Interviewer: What surface of the bacterial transcription elongation factor GreB does this minibinder cover?

The target sequence is: MARKNSSQGSNNNSQGQQQHYMTPKGYATLEKELHWLLHDERPKIVEIVSWAAGNGDRSENGDYIYNKKRLREIDCRVRYLTKKLENTTIVDPRSQQNLERVYFGAKVTYIREDEREVTVHLVDVDEADFREGRINWRSPVGIALMKAEEGDVVKVRVDGGIEEIEIIEISYPLEG

The starting binder is: SREILEKYMPQFKEYRLALFDIVKYGNLTKAEKKEVKKGIKAYLKQHMAGVDNGDVDYAEEMLNKIYDLYEKFKGR

Predicted starting complex, target first:
Amino acid sequence: MARKNSSQGSNNNSQGQQQHYMTPKGYATLEKELHWLLHDERPKIVEIVSWAAGNGDRSENGDYIYNKKRLREIDCRVRYLTKKLENTTIVDPRSQQNLERVYFGAKVTYIREDEREVTVHLVDVDEADFREGRINWRSPVGIALMKAEEGDVVKVRVDGGIEEIEIIEISYPLEG
Amino acid sequence: SREILEKYMPQFKEYRLALFDIVKYGNLTKAEKKEVKKGIKAYLKQHMAGVDNGDVDYAEEMLNKIYDLYEKFKGR
């Protein structure tokens, strides 16, 4: 029986460069998608592919080719989600309420050089939604904000250069 | 005028940064830190609303409010 010695003795930091984190809500959302793919969508597509294979050349070519492609896409997504969910640590904001620095899961309000206020929620790439202010914690903004405190001025790479941003509020929302 | 508003914005920023320094390095209680942070955020929002609307008097009023907050806590 092989024993794995993958200890952190190589001075890897705890910033998540080697860790996969996800919010409880994000994890549940991906679980719901995986369940839907396995129990709803995939069976439907399998039935269509089986019908198309049995009904004749013209129908089989068009419906068969299209739905076979969809089935391959589903299986790729299922493999991705299964591995993602197995290798992800859920970071619960309930354990983060006393934090005063930016870490994974933080909701950060900062001021741009034009004095415009921006609020972002630092989440996993699979939870990102620009319209909702959720950004990848490993994005340039996420990296620049990491470990900063309220009142810090940090530099972030944006289109065409470096911008200084000022952090004015950090929180860890419980509705995650 | 716009020229006046452009002079107010750096002054407001100066007080905001000074207040955050007081929060980080001063001898404020947890409740006092919360008061200062709430004031910074509220007055910044109101100041920028004045700037965006070209309302010189309102932007100045908000500048005076963040100055008063700084005076209340400076030296702590």

Designer: Two binder helices lie across an acidic patch of strands and loops, where the target's Glu115, Glu150, Asp152, Glu166 and Glu169 accompany the nonpolar Ile111 and Ile168. Every structure and outcome here comes from computational prediction, with no assay behind it.

Interviewer: Each round mutates the parent sequence, meaning the best binder so far. Binder Lys13, in helix 1, only grazes target Glu115. Is Lys13→Arg a gain-of-affinity mutation?

Designer: No, predicted affinity is about the same, so lysine stays. Arginine forms a salt bridge with Glu115, but that pairing seems to add little.

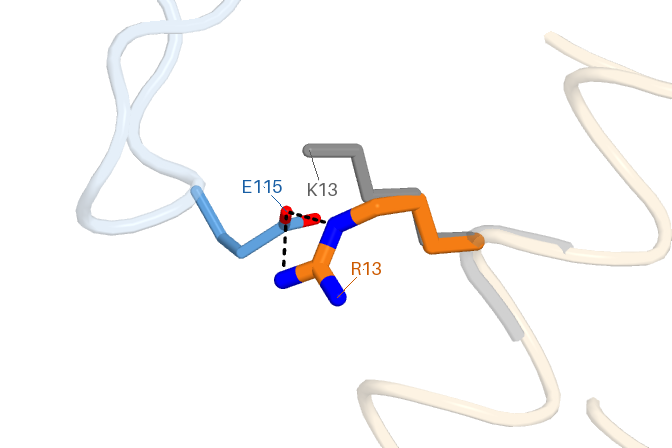
Lys13→Arg beside target Glu115, with the old side chain gray, the new one orange and the target blue. Only one of the repeated predictions is pictured each time, with dashes for its possible hydrogen bonds; the text goes by what most predictions agree on, which may be fewer bonds.

Interviewer: Phe20, also in helix 1, rests against target Glu150, Gly151 and Ile168. Is Phe20→Arg worth pursuing?

Designer: No, it is predicted to bind worse. The variant cannot be placed reliably, but a flexible, charged chain is probably a poor substitute for a ring against Ile168.

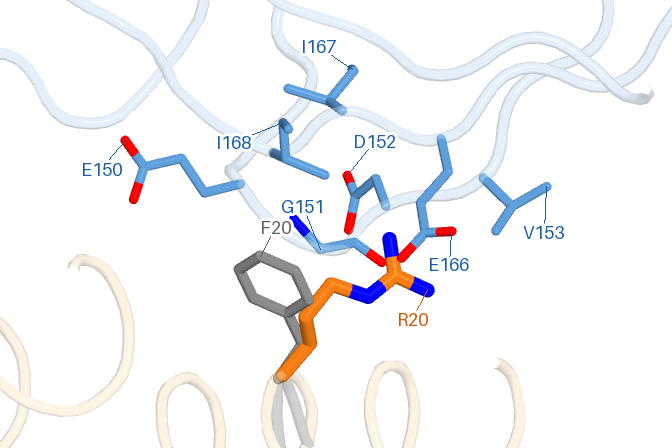
Phe20→Arg laid onto the parent's pose, near target Glu150, Gly151 and Ile168.

Interviewer: Does Phe20→Tyr improve complementarity with that same patch?

Designer: No, modelled binding worsens, and phenylalanine stays. The pose is again uncertain; perhaps the added hydroxyl finds no suitable partner.

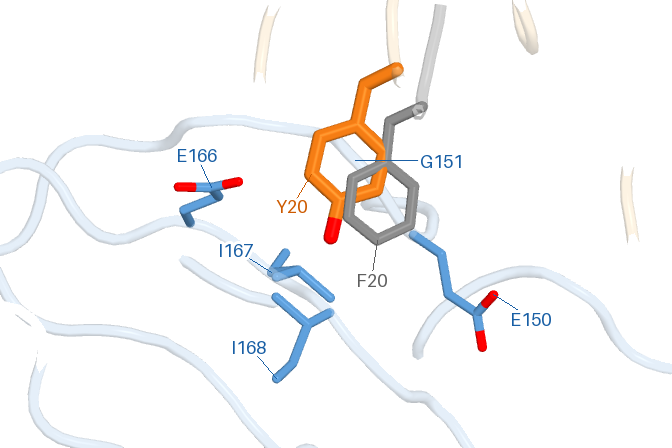
Phe20→Tyr near target Glu150, Gly151, Glu166 and Ile168.

Interviewer: In helix 2, Lys41 lies against target Glu169 and forms a salt bridge with it. How does Lys41→Val rank against the parent sequence?

Designer: The parent is predicted to bind more strongly. No dependable pose emerges, though a short, neutral valine cannot supply that salt bridge, which may explain the loss.

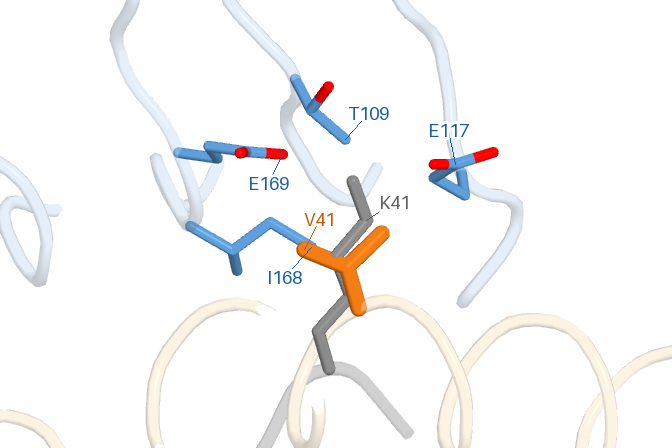
Lys41→Val near target Ile168 and Glu169.

Interviewer: Leu44, on the same helix, contacts target Ile111. Does Leu44→Lys gain affinity?

Designer: No, it reduces predicted affinity, so leucine stays. The variant's placement is unclear, but even on an acidic target, a charge probably fits poorly against isoleucine.

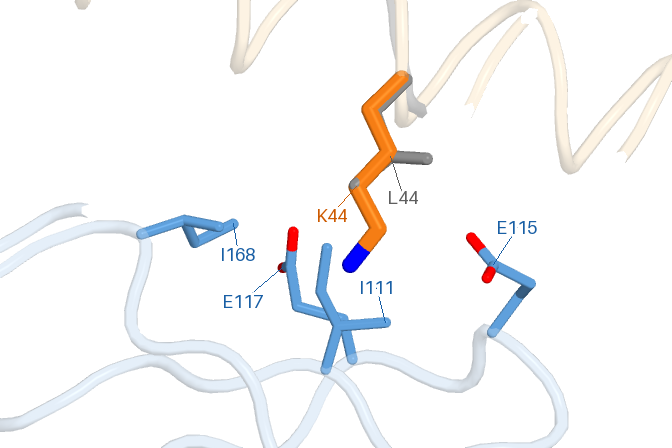
Leu44→Lys laid onto the parent's pose, near target Ile111, Glu115, Glu117 and Ile168.

Interviewer: Back at binder Phe20, over target Glu150, Gly151 and Ile168, is Phe20→Trp worth pursuing?

Designer: Yes, it is predicted to bind far better, and it joins the parent sequence. Tryptophan keeps those contacts and adds a hydrogen bond to target Glu166, so its broad ring and NH donor likely both help. Nearby, binder Lys41 and Leu44 now reach Ile168, while binder Arg16, Leu17 and Lys37 lose some packing.

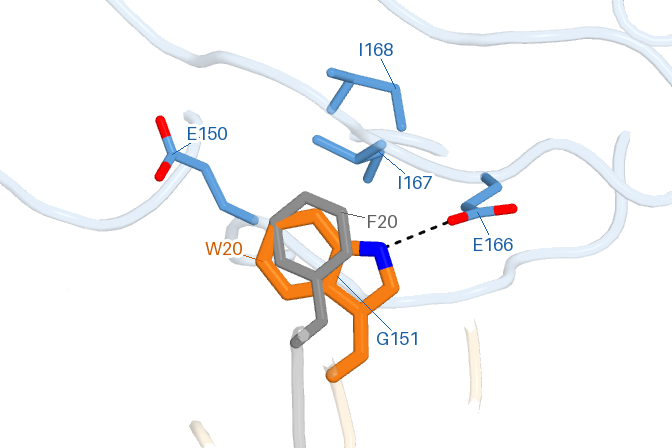
Phe20→Trp near target Glu150, Gly151, Glu166 and Ile168.

Interviewer: Lys45, in helix 2, scarcely reaches target Glu117. Does Lys45→Arg improve complementarity?

Designer: Yes, modelled binding improves, and the mutation is carried forward. Arginine settles against Glu117 in a salt bridge, although binder Leu44 loses touch with target Ile168. The longer side chain probably spans a gap that lysine struggles to close.

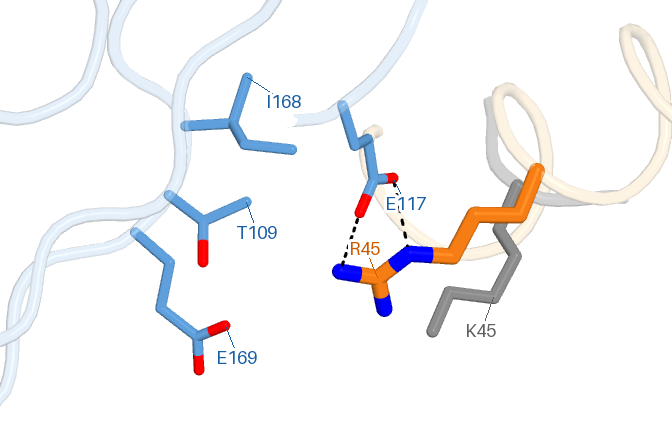
Lys45→Arg near target Glu117 and Glu169.

Interviewer: Binder Trp20 covers its patch and bonds to target Glu166. Which ranks higher, the reversal Trp20→Phe or the parent sequence?

Designer: The parent has stronger predicted binding. Phenylalanine covers the same patch, and binder Leu17 regains contact with Glu166, but the ring's hydrogen bond disappears, as does one from binder Lys24 to the backbone of target Gly151. Those bonds likely contribute to tryptophan's advantage.

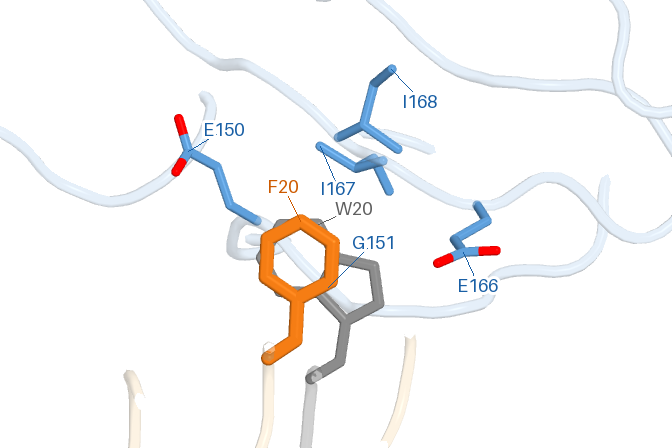
Trp20→Phe near target Glu150, Gly151, Glu166 and Ile168.

Interviewer: Threonine can also donate a hydrogen bond, as Trp20 does to target Glu166. Is Trp20→Thr a gain-of-affinity mutation?

Designer: No, predicted affinity falls sharply, so tryptophan stays. Threonine does bond to Glu166, but it no longer covers target Glu150, Gly151 or Ile168. Binder Lys13 gains contacts while binder Met9, Arg16 and Lys24 lose some. The hydrogen bond alone is apparently insufficient.

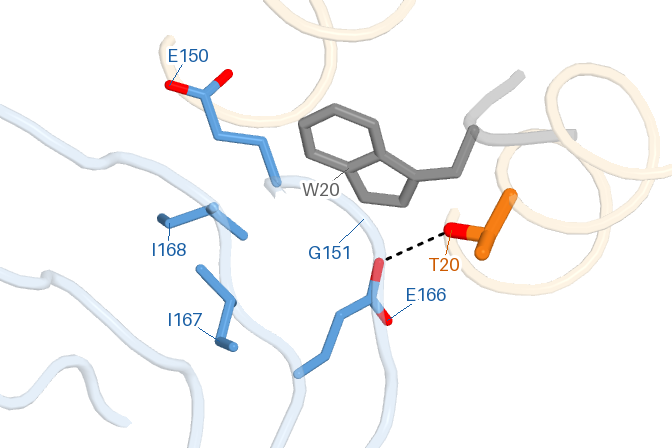
Trp20→Thr near target Glu150, Gly151, Glu166 and Ile168.

Interviewer: Lys38, in helix 2, has no lasting contact with the target. Is Lys38→Asp worth pursuing?

Designer: Not for binding, which is predicted to be essentially unchanged, so lysine remains. Aspartate finds no partner either, which probably explains why the charge reversal is tolerated.

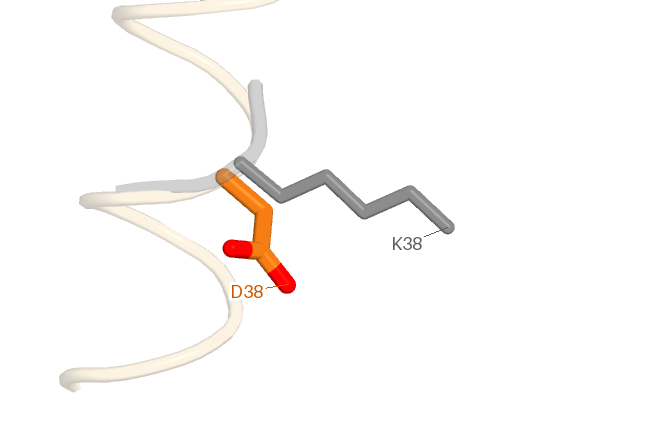
Lys38→Asp, with no target residue close enough to draw.

Interviewer: Binder Arg45 pairs with target Glu117. Does Arg45→Val improve the fit?

Designer: No, computed binding worsens, and arginine is kept. Valine only brushes Glu117, suggesting that this position needs reach and positive charge.

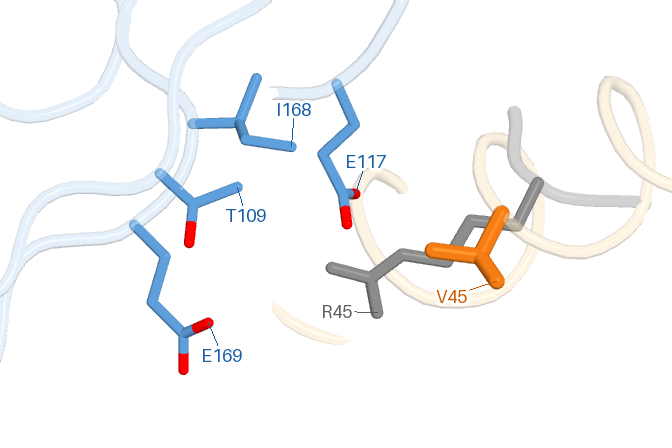
Arg45→Val near target Glu117 and Glu169.

Interviewer: Binder Lys41 now touches target Ile168 as well as pairing with Glu169. How does Lys41→Arg rank against the parent sequence?

Designer: The variant appears stronger in the prediction and becomes the parent. Arginine keeps those contacts, adding a salt bridge to target Glu150 and a hydrogen bond to the Ile168 backbone. Its branched guanidinium group likely serves several partners more readily than lysine's amine.

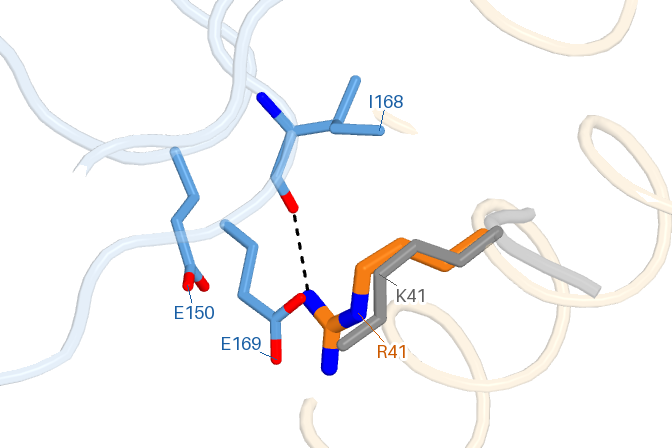
Lys41→Arg near target Glu150, Ile168 and Glu169.

Interviewer: With Arg41 linking target Glu150, Ile168 and Glu169, does Arg41→Asn gain affinity?

Designer: No, it greatly reduces predicted affinity. Asparagine retains the packing and backbone bond at Ile168 but loses the salt bridges, which suggests that charge pairing matters greatly here.

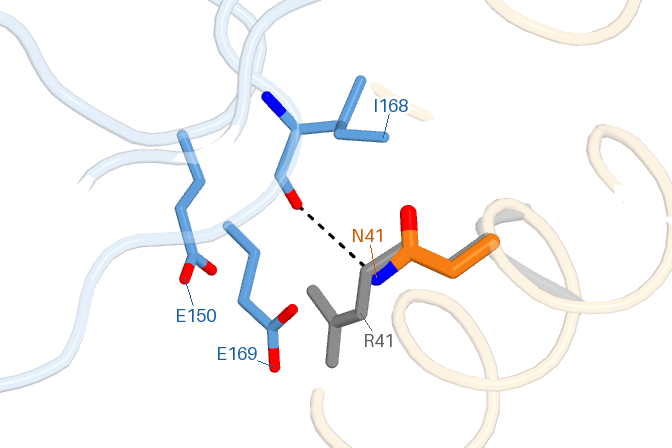
Arg41→Asn near target Glu150, Ile168 and Glu169.

Interviewer: Binder Trp20 still spans target Glu150, Gly151, Glu166 and Ile168. Is Trp20→Leu worth pursuing?

Designer: No, it is expected to bind far worse. Leucine touches Gly151 and Ile168 but misses both glutamates, and among other shifts, binder Arg41 loses its bridge to Glu150. Hydrophobicity alone seems unable to replace the large, flat ring.

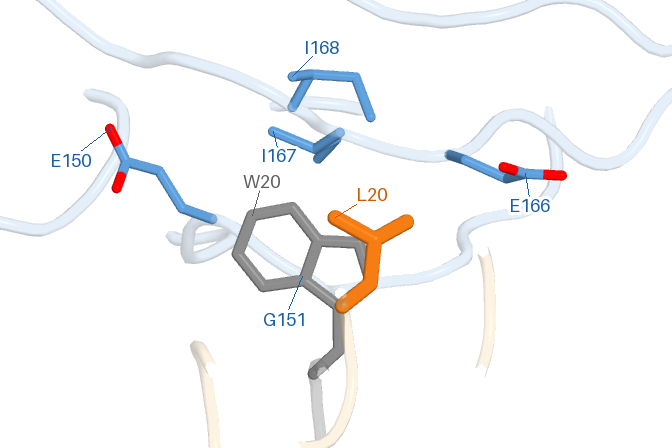
Trp20→Leu near target Glu150, Gly151, Glu166 and Ile168.

Interviewer: Lys24, in helix 1, pairs with target Asp152 and lies against Gly151, bonding to its backbone. Does Lys24→Arg improve complementarity?

Designer: No, modelled binding is about the same, so lysine stays. Arginine keeps the Asp152 bridge without the Gly151 contacts, so the charge may be what counts.

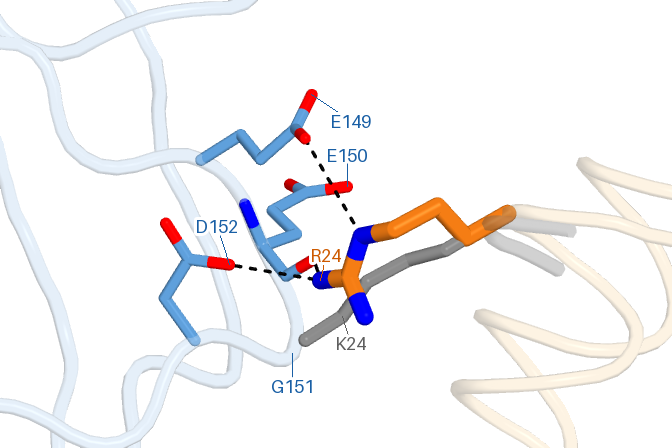
Lys24→Arg near target Gly151 and Asp152.

Interviewer: Binder Arg41 bridges target Glu150 and Glu169. Which ranks higher, Arg41→Glu or the parent sequence?

Designer: The parent is predicted to bind far more strongly. Glutamate loses the bridges and puts a negative charge close to Glu169, probably adding repulsion.

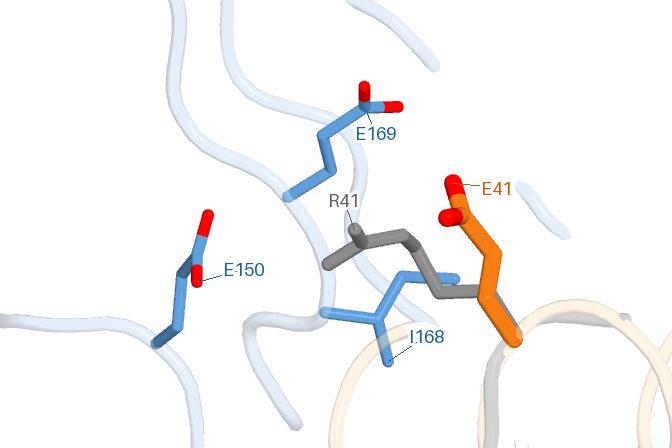
Arg41→Glu near target Glu150, Ile168 and Glu169.

Interviewer: Glu6, in helix 1, makes no consistent target contact. Is Glu6→Ala a gain-of-affinity mutation?

Designer: No, predicted affinity hardly moves, and glutamate stays. Alanine does not engage the target either, so removing this charge seems to matter little.

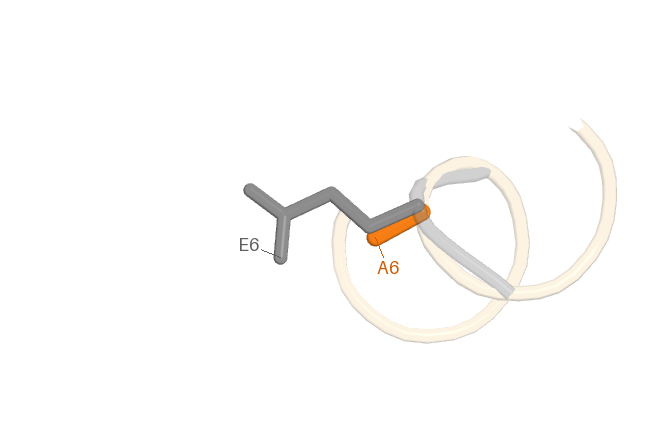
Glu6→Ala, with no target residue close enough to draw.

Interviewer: Which design is best overall?

Designer: The one carrying Phe20→Trp, Lys41→Arg and Lys45→Arg. It is predicted to bind far better than the start, with a confidently modelled interface.

Its sequence is: SREILEKYMPQFKEYRLALWDIVKYGNLTKAEKKEVKKGIRAYLRQHMAGVDNGDVDYAEEMLNKIYDLYEKFKGR

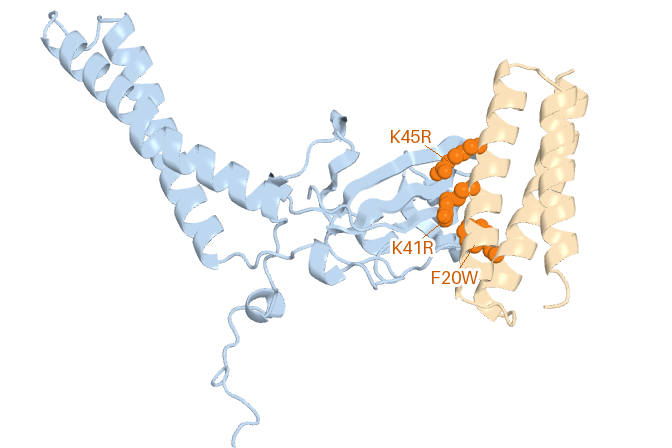
The final complex, with the target pale blue, the binder pale orange and side chains that differ from the start as orange spheres.

Interviewer: What does this target want from a binder?

Designer: The predictions favor nonpolar packing surrounded by well-placed positive charges. Binder position 20 prefers tryptophan, which covers target Glu150, Gly151 and Ile168 while bonding to Glu166. Arginine suits position 41, reaching target Glu150 and Glu169, and position 45, reaching target Glu117 and, in the final model, Glu169. Leucine suits position 44 against target Ile111, and either lysine or arginine serves at 24 beside target Asp152. Binder Met9, Arg16, Lys37, Met48 and Asp52 also make contacts, though no mutation tests them.

The predictions disfavor smaller or charged replacements for the tryptophan, lysine at 44, short neutral side chains at 41 or 45, and an acid at 41. Changing the charge at 6 or 38 does little, so they favor positive charge specifically where it can reach one of the target's acidic side chains.